# Reading side chains at an antibody interface with a STAS domain protein

The target is a bacterial STAS domain-containing protein.

Target sequence, whose residues carry no prefix: MLKITRVTGTGTTTLMVSGRIRAEELPDLRRSVEAEPTRDVVLDLSEVSLVDVEVVRFLLHCEMQGIRLAHCPAYVREWMVREKRPP

Starting antibody Fv, with heavy (H:) and light (L:) chains each numbered sequentially: VH: QVQLQESGGGLVQPRGSLKLSCAASGFTFDDPYMNWVRQAPGKGLEWVARIIISDNVAATYYADSVRDRFTISRDDSQSMLYLQMNNLKTEDTGIYYCVREKGNGKTDYWGQGTTLTVSS VL: DIQLTQSPSSLAVSAGEKVTMNCKSSQNYNLGGYPMNYLAWYRQKPGQSPKLLIYWNSRRASGVPDRFTGSGSGTDFTLTISSVQAEDLAVYYCKQVDITTTFGGGTKLEIK

Structure prediction before any mutation:
């Protein structure tokens, strides 16, 4: 079950993401990111348990758009590298 | 205030090498998203390279036209961004801009550019 | 790679007129499960570095006048200037970011 907790700091909003993230939950995560038009956004992934490939692609696009990923699990980071170069 | 100043441009022969520098000031250079963008004379903008640092992992990205010839790097202790360019071609001629992206793409900062000419 | 095709390549209008220019993307990131299509518009005045006008398809960057409006989704995007001013003489570029960054070829706006 996806849970998003918003922590607002000085000039930065951290979205604490926890649990299992599936493609059907991406609209909610996207809306949370887009709700911060004036602040830097950080996605904190320290409590993420499982992701699917569509979530990995979403995270890659977020990073490419300037959204920071904090505490990204090693397997997710390795998967993102693989998706960066389509076969 | 944020300032980006490119330097190191000049006249280089084909197959030559040159290193561009970008000095950054007015922000903490510990986690910026940094890019090089170029513009050939009378032509449009072309993205060249990006370096992103997150969780102490550096990710570098390159346009196909420069892959394996150009290397983007940074030195945080000196607040510098670099572009090492090898095996230069006449097509690489143009103005090179240092670009910082901030806030999910909501703002960016551009330097004034440095000119590279690759000519026989 | 994404290709961005801008049209028209150039146009000339009188001050006070409405201008619309287009950017067409070769990919639609809103289909097939892709979450976002972050298109941006830039203005480059003669002799100057580019300046960000619009981000995330339709949001104005800080300090950008209300006369600039971005719209569109999917593969078709527009920049509209509701009442062109002399200072709007520039080339306008669209930009899209995927695993790389792509700029369109530009639209040159001239003021009669």
């Amino acid at each position: 079950m996806l849970k998003i907790t918003r922590v607002t700091g000085t000039g930065t909003t951290t979205l604490m993401v926890s649990g299992r993230i599936r493609a059907e939950e991406l609209p909610d995560l996207r809306r949370s990111v887009e709700a911060e038009p004036t602040r830097d956004v950080v996605l904190d992934l320290s409590e993420v348990s499982l992701v699917d490939v569509e979530v990995v692609r979403f995270l890659l696009h977020c990073e490419m758009q300037g959204i920071r990923l904090a505490h990204c699990p090693a397997y997710v980071r390795e998967w993102m590298v693989r998706e960066k170069r389509p076969p | 205030q944020v300032q980006l100043q490119e330097s190191g441009g000049g006249l280089v022969q084909p197959r030559g090498s040159l290193k561009l520098s970008c000095a950054a000031s007015g922000f903490t250079f510990d986690d910026p998203y940094m890019n090089w963008v170029r513009q050939a004379p009378g032509k449009g903008l072309e993205w060249v390279a990006r370096i992103i640092i997150s969780d102490n992992v550096a990710a570098t990205y390159y346009a196909d036209s420069v892959r394996d010839r150009f290397t983007i790097s940074r030195d945080d202790s000196q607040s510098m961004l670099y572009l090492q360019m090898n095996n230069l071609k006449t097509e690489d001629t143009g103005i090179y801009y240092c670009v910082r992206e901030k806030g999910n793409g909501k703002t960016d900062y551009w330097g004034q550019g440095t000119t590279l000419t690759v000519s026989s | 790679d994404i290709q961005l095709t801008q049209s028209p390549s150039s146009l000339a209008v009188s001050a006070g007129e409405k201008v619309t220019m287009n950017c067409k993307s070769s990919q639609n990131y809103n289909l097939g499960g892709y979450p976002m299509n972050y298109l941006a518009w830039y203005r480059q005045k003669p002799g100057q570095s580019p300046k960000l006008l619009i981000y995330w398809n339709s949001r104005r960057a800080s300090g950008v006048p209300d006369r600039f409006t971005g719209s569109g989704s999917g593969t078709d995007f527009t920049l509209t200037i509701s009442s062109v001013q002399a200072e709007d003489l520039a080339v306008y570029y669209c930009k899209q970011v995927d695993i790389t960054t792509t700029f369109g070829g530009g639209t040159k706006l001239e003021i009669k």

Nothing here was measured in a lab: the structures are predictions, and every outcome is computed from them.

## 1. H:Y33E and H:D55N

What happens if H:Y33E puts an acid in CDR-H1 while H:D55N removes one from CDR-H2? The result is a large predicted loss against the starting design, which remains the parent.

In the parent, H:Y33 lies against target G66 and R68 and hydrogen-bonds to the backbone of I67 and R68. H:D55 touches A70 and bonds to the backbone of H71 and C72. Glutamate lacks tyrosine's broad face, and asparagine lacks aspartate's charge. Either could matter, but the mutant has no reliable pose to examine.

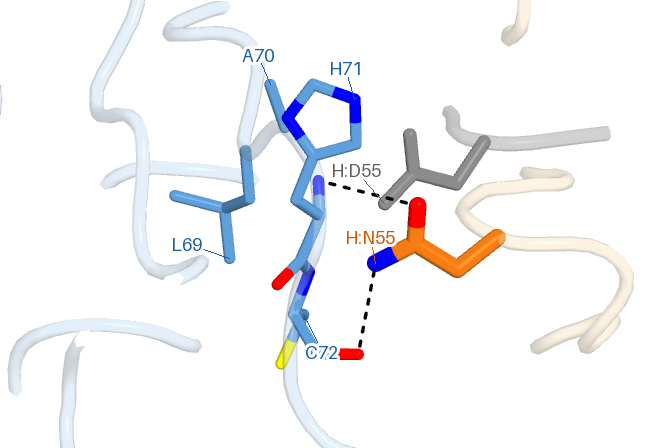
H:D55N beside target L69, A70, H71 and C72, with the old side chain gray, the new one orange and the target blue. The close-ups each come from a single predicted structure, whose polar contacts are dashed; some don't hold up in repeat predictions, and the text doesn't count them.

## 2. H:K102R

Does exchanging one positive side chain for another, H:K102R in CDR-H3, make a difference? The mutant ranks about the same, and the parent stays.

The lysine only grazes target D40, whereas arginine forms a salt bridge with it. Meanwhile, the backbone hydrogen bond from L:P35 to target R30 disappears. The changes may cancel, or the new ion pair may be worth little against competition from water.

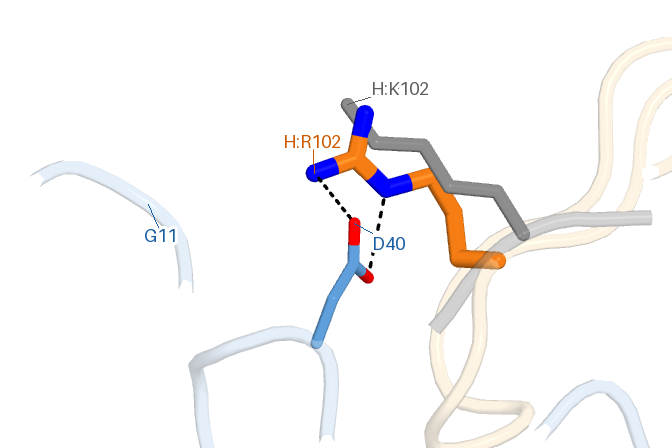
H:K102R with target G11 and D40.

## 3. H:I52F

How does an aromatic ring fare in CDR-H2, with H:I52F? It is strongly disfavored by the calculation.

H:I52 rests against E63 in a target helix. Phenylalanine is also hydrophobic, but it is longer and flatter, and the mutant cannot be placed with confidence. Since this replacement comes alone, we can infer that shape matters here, perhaps because the ring does not fit.

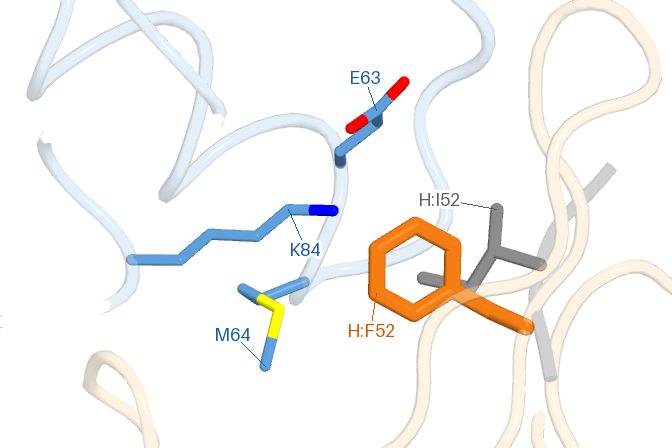
H:I52F with target E63, M64 and K84.

## 4. H:D55L and L:I99Y

What about pairing H:D55L in CDR-H2 with L:I99Y in CDR-L3? The pair is predicted to weaken binding greatly.

Leucine cannot make the side-chain hydrogen bonds that aspartate offers the backbone of target H71 and C72. Tyrosine adds a bulky ring where L:I99 meets target L60 and K84. Both are plausible costs, but the pose is uncertain and we cannot separate them.

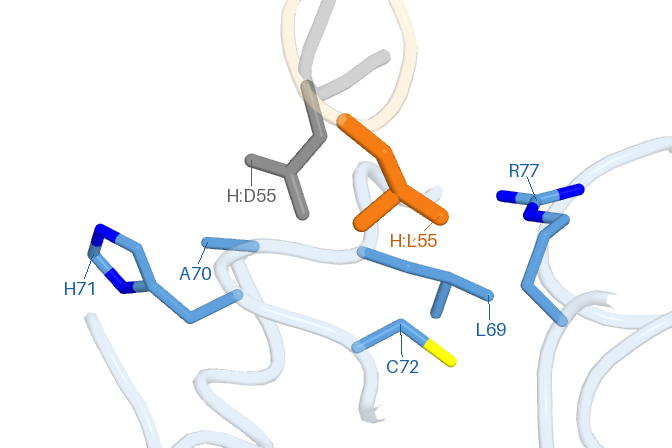
H:D55L with target L69, A70, H71, C72 and R77.

## 5. L:Y34Q and L:W56N

Suppose two aromatics become amides, through L:Y34Q in CDR-L1 and L:W56N in CDR-L2: what follows? The mutant ranks worse.

L:Y34 has no consistent target contact in the parent, while L:W56 leans on target E34. Asparagine offers far less surface than tryptophan, which suggests one explanation. With no dependable pose for the mutant, however, the tyrosine replacement cannot be ruled out.

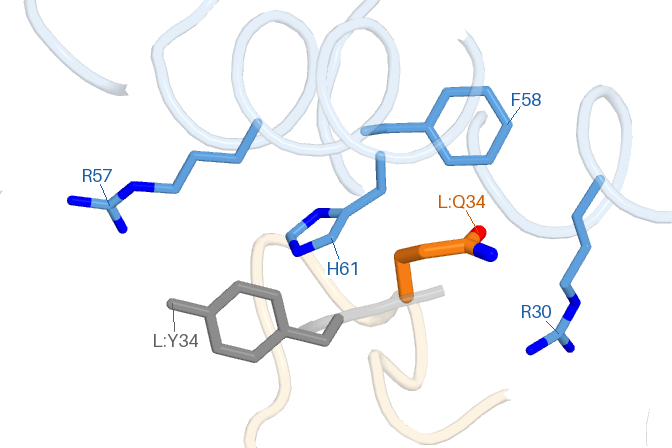
L:Y34Q, with the mutant laid onto the parent's pose, near target R30, R57, F58 and H61.

## 6. H:N104W

What does the largest side chain do in CDR-H3, with H:N104W? The modelled interaction gets weaker.

The small, polar H:N104 sits against target V41 and I67. Such hydrophobic neighbors might seem to invite tryptophan, yet the mutant settles into no convincing pose. The indole may be too large for the space.

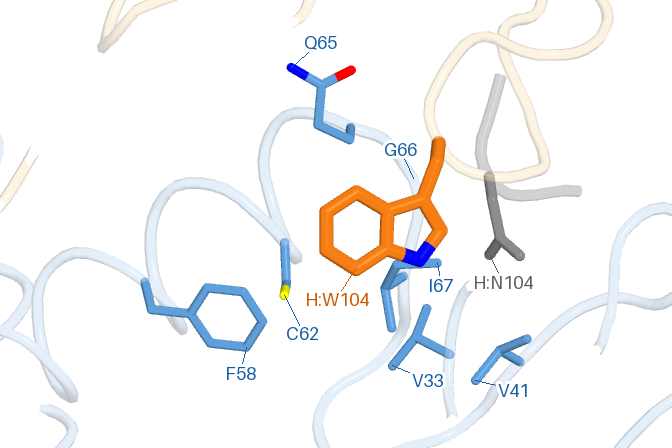
H:N104W with target V33, V41, F58, C62, Q65, G66 and I67.

## 7. H:S54K and L:G33S

How do H:S54K in CDR-H2 and L:G33S in CDR-L1 fare together? They bring a predicted loss.

H:S54 hydrogen-bonds to the backbone of target L69, a short-range job that a long lysine may do poorly. L:G33 has no regular target contact, though replacing glycine can restrict a loop's shape. The mutant's placement is too uncertain to decide between these ideas.

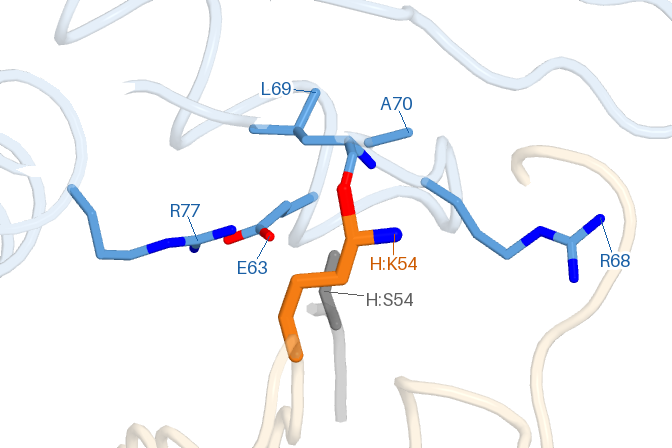
H:S54K with target E63, R68, L69, A70 and R77.

## 8. H:D55L and L:D98F

What if two aspartates turn hydrophobic, with H:D55L in CDR-H2 and L:D98F in CDR-L3? This mutant ranks far worse, so the starting design is still the parent.

Again leucine removes the polar group facing the backbone of target H71 and C72. L:D98 only brushes target H61 and M64, and no trustworthy pose shows where its replacement goes. Every mutant that changes H:D55 has fared badly, but each carries a second replacement, so the case against changing it is circumstantial.

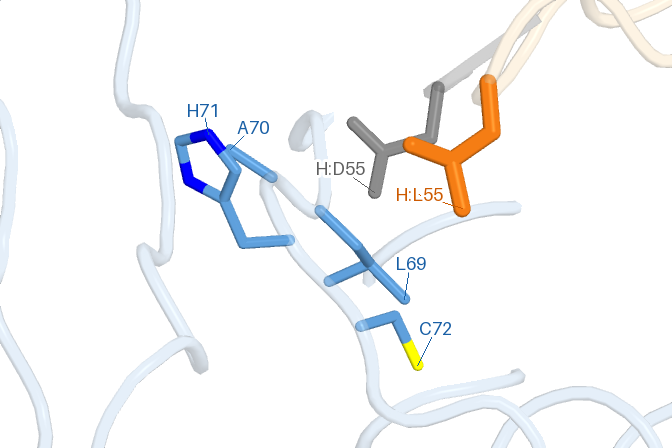
H:D55L, with the mutant laid onto the parent's pose, near target L69, A70, H71 and C72.

## 9. H:E101L

What comes of trading an acid for leucine in CDR-H3, with H:E101L? This is a predicted gain, and the mutant becomes the parent.

The glutamate has no stable target contact, and leucine only skims Q65 and G66. Elsewhere, H:R50 leaves target M64, and H:D55 loses its contact with A70 and its bond to H71. These contacts do not explain the gain. Perhaps leucine avoids the cost of partly burying an unpaired charge, or steadies the loop.

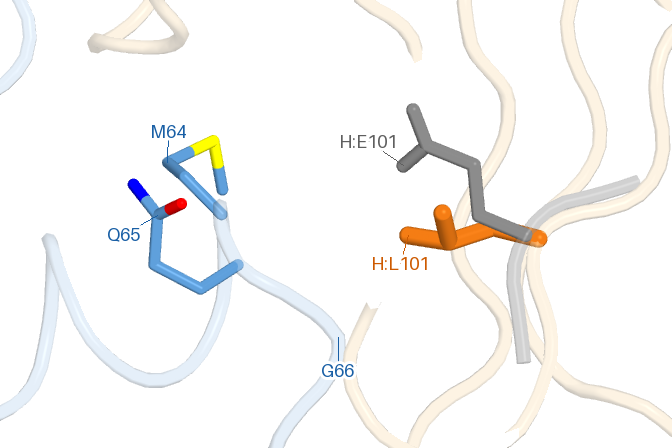
H:E101L with target M64, Q65 and G66.

## 10. H:N104F

How does H:N104F, a smaller ring than tryptophan, fare in CDR-H3? The calculation finds essentially no change, and the parent is kept.

In this parent, H:N104 touches target D40, V41, G66 and I67 and hydrogen-bonds to the backbone of V41 and G66. Phenylalanine gives up those bonds and lies against V33, Q65 and I67. H:D55 also regains target A70 and H71, and L:Y38 meets H61. The new contacts appear to repay the lost ones, with nothing left over.

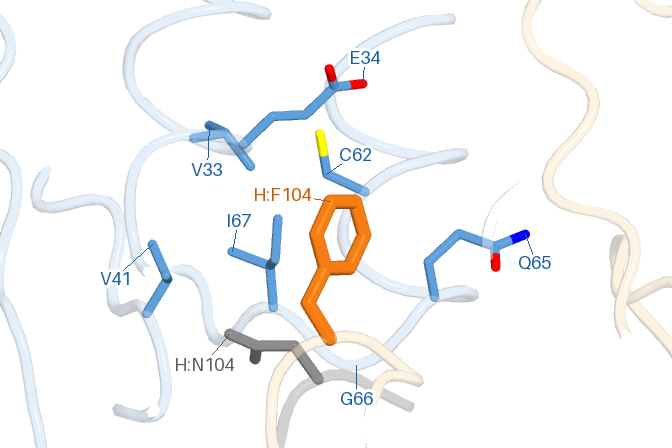
H:N104F with target V33, E34, V41, C62, Q65, G66 and I67.

## 11. L:M36L and L:R59N

What is the effect of L:M36L in CDR-L1 together with L:R59N in CDR-L2? The modelled interaction gets stronger, and both replacements pass into the new parent.

The methionine touches target F58 and H61. Leucine keeps these, adds R30, C62 and Q65, and bonds to H61 through its own backbone. Its branched shape may suit this helical surface. L:R59 only grazes target E34, and asparagine only grazes P37.

Elsewhere, H:D55 bonds to the backbone of target H71 and C72 and H:K106 reaches T38, while H:Y33 loses a bond to E63 and L:W56 leaves E34. Leucine is the more visible change, but neither replacement is tested alone.

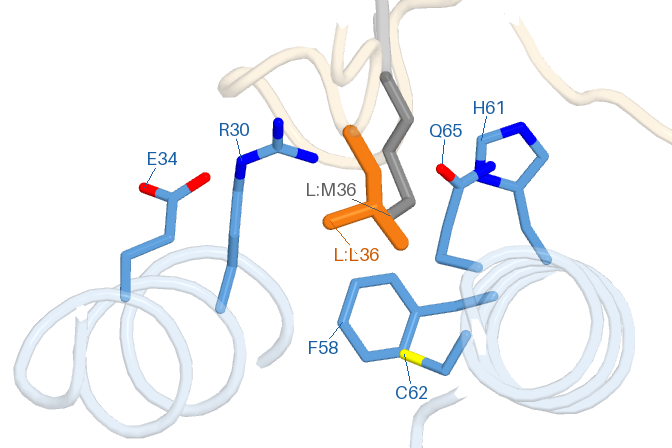
L:M36L with target R30, E34, F58, H61, C62 and Q65.

## 12. H:K102R and H:N104F

What happens when H:K102R and H:N104F share the CDR-H3 loop? The combination is strongly disfavored by the calculation and is dropped.

Arginine forms a salt bridge with target D40, where lysine has no lasting contact. Phenylalanine meets V33, C62, Q65 and I67 but forfeits asparagine's bonds to V41 and G66. H:K106 loses target T38 and its bond to R39, and L:L36 loses C62, despite added contacts from L:Y38, L:W56 and L:V97.

Each replacement was neutral alone, on an earlier parent. Together they may disturb the loop's fit, or the changed light chain may make them less acceptable. Neutral results need not add up to a neutral one.

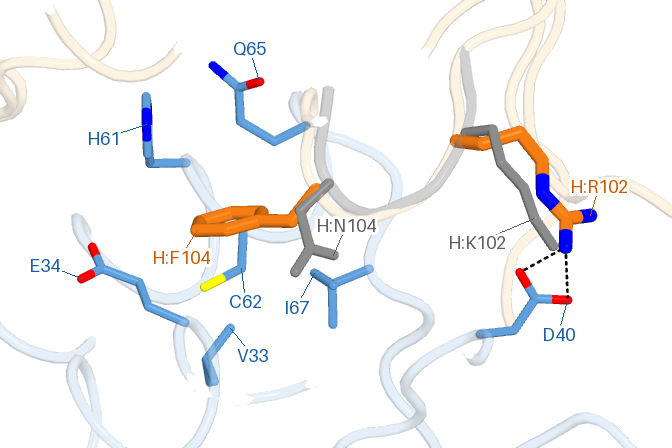
H:N104F and H:K102R, with the parent laid onto the mutant's pose, near target V33, E34, D40, H61, C62, Q65 and I67.

## 13. H:S54T and L:P35R

Where do H:S54T in CDR-H2 and L:P35R in CDR-L1 take us? The mutant ranks better and, with both replacements, takes over as parent.

The serine hydrogen-bonds to target R77 and the backbone of L69, whereas threonine makes only glancing contact with these and E63. L:R35 keeps proline's backbone bond to target R30 and adds contact with H61, while neighboring L:Y34 settles against E54 and F58. H:D55 loses its bonds to target H71 and C72, and L:I99 leaves K84.

CDR-L1 thus gains contact as CDR-H2 loses it. Removing proline may let the light-chain loop follow the target helix more closely, though the pairing prevents us from assigning credit.

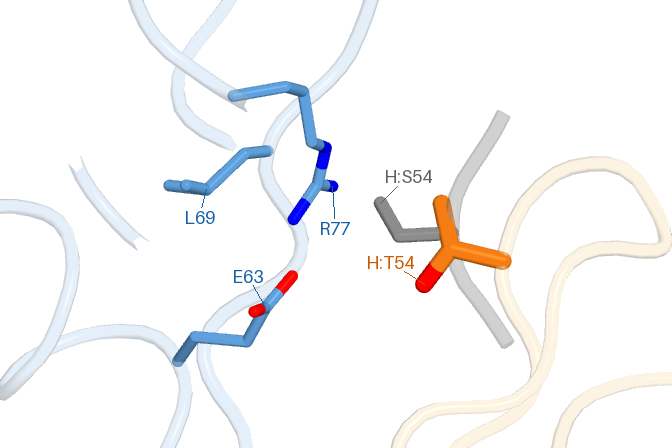
H:S54T with target E63, L69 and R77.

## 14. H:K102R and L:I99F

How does H:K102R in CDR-H3 fare alongside L:I99F in CDR-L3? The pair is predicted to weaken binding, so the parent stands.

Here neither lysine nor arginine holds a steady target contact. Phenylalanine keeps isoleucine's contact with target L60 and adds K84, so the contacts do not account for the loss. Both mutants with a ring at L:I99 rank worse, but neither isolates it.

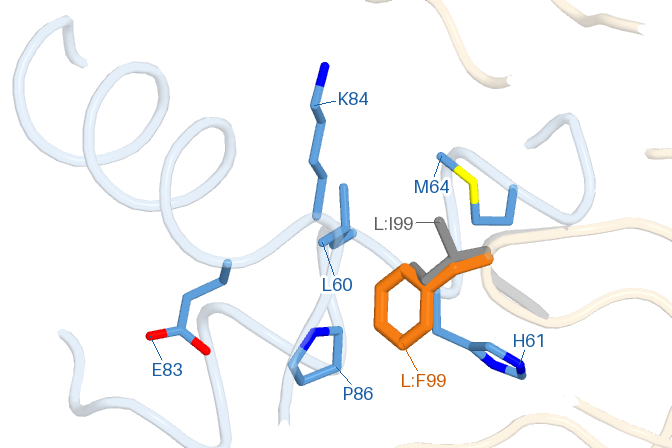
L:I99F with target L60, H61, M64, E83, K84 and P86.

## 15. H:K106R and L:N59K

What should we expect from H:K106R in CDR-H3 with L:N59K in CDR-L2? The calculation gives a predicted loss, and neither is kept.

H:K106 lies along target P37 and T38 and bonds to the backbone of E36 and R39. Arginine instead touches T38 and R39 and forms a salt bridge with D40, while H:N104 loses D40 and its bonds to V41 and G66. L:K59 meets target P37 more fully than asparagine does, and L:W56 regains E34.

Lysine's compact ammonium group may suit the backbone oxygens of this target loop better than arginine's flat tip, although L:N59K could share the blame.

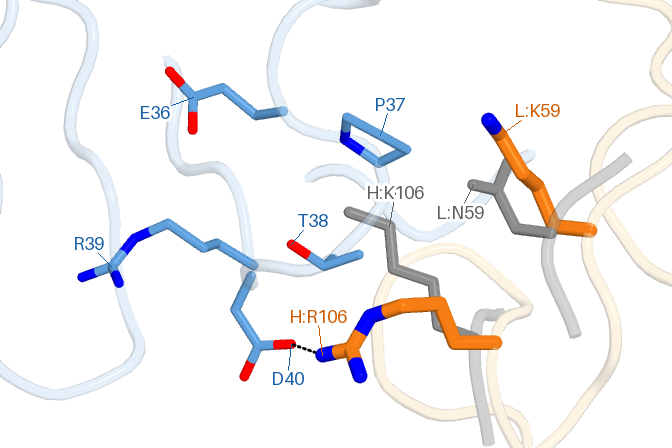
H:K106R and L:N59K with target E36, P37, T38, R39 and D40.

## 16. L:G32Y and L:W56M

What if CDR-L1 gains a ring through L:G32Y while CDR-L2 loses one through L:W56M? The modelled interaction gets weaker, and the parent is unchanged.

The glycine lightly touches target E54, but tyrosine finds no steady partner. Methionine keeps tryptophan's contact with P37. L:I99 regains target K84, yet H:N104 leaves V41, H:K106 loses its bond to E36, and L:L36 loses a backbone bond to Q65. These scattered losses suggest a small shift in fit, which either replacement could cause.

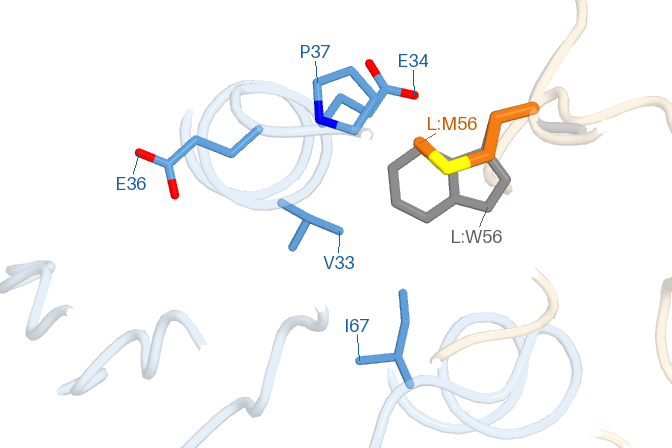
L:W56M with target V33, E34, E36, P37 and I67.

## What the predictions favor against this target

The best design is mutant 13, carrying H:E101L, L:M36L, L:R59N, H:S54T and L:P35R. It ranks far better than the start, and its predicted interface is confident.

Its sequence is: VH: QVQLQESGGGLVQPRGSLKLSCAASGFTFDDPYMNWVRQAPGKGLEWVARIIITDNVAATYYADSVRDRFTISRDDSQSMLYLQMNNLKTEDTGIYYCVRLKGNGKTDYWGQGTTLTVSS VL: DIQLTQSPSSLAVSAGEKVTMNCKSSQNYNLGGYRLNYLAWYRQKPGQSPKLLIYWNSNRASGVPDRFTGSGSGTDFTLTISSVQAEDLAVYYCKQVDITTTFGGGTKLEIK

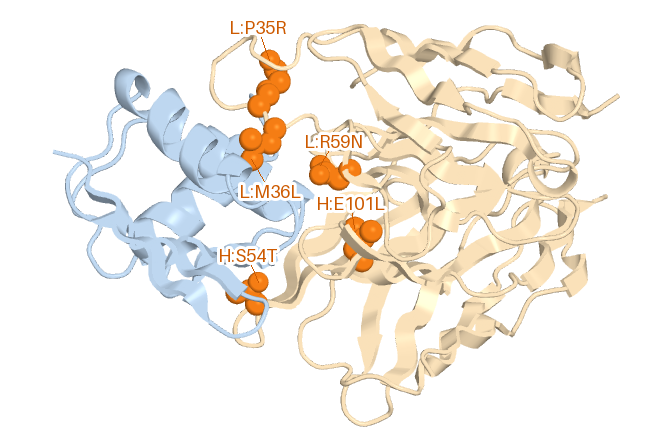
The whole final complex, with the target pale blue, the binder pale orange and side chains that differ from the start as orange spheres.

Along the target helix from E54 to Q65, the predictions favor closely fitted, largely hydrophobic side chains. L:Y34 covers E54, R57, F58 and H61, while L:L36 meets F58, C62, Q65 and nearby R30. L:I99 meets L60, H:I52 and H:Y33 meet E63, and L:V97 and framework H:Y61 lie against M64. Polar contacts complete this face: the backbone of L:G33 and L:R35 bonds to R30, L:Y38 to E34, and L:D98 to H61.

Around target E36 to V41, they favor side chains that bond to exposed backbone: lysine at H:K106 for E36 and R39, and a small amide at H:N104 for V41 and G66. L:W56 rests on P37, and both mutants that replace it rank worse, though each has a second change. Nearby, leucine is favored over glutamate at H:L101.

The calculations argue against phenylalanine at H:I52 and tryptophan at H:N104, and less directly against rings at L:I99. Changing H:D55 deserves caution, although its bonds are absent from the best design. No mutant that gains a salt bridge to target D40 ranks better, so the predictions give no reason to trade backbone hydrogen bonds for one.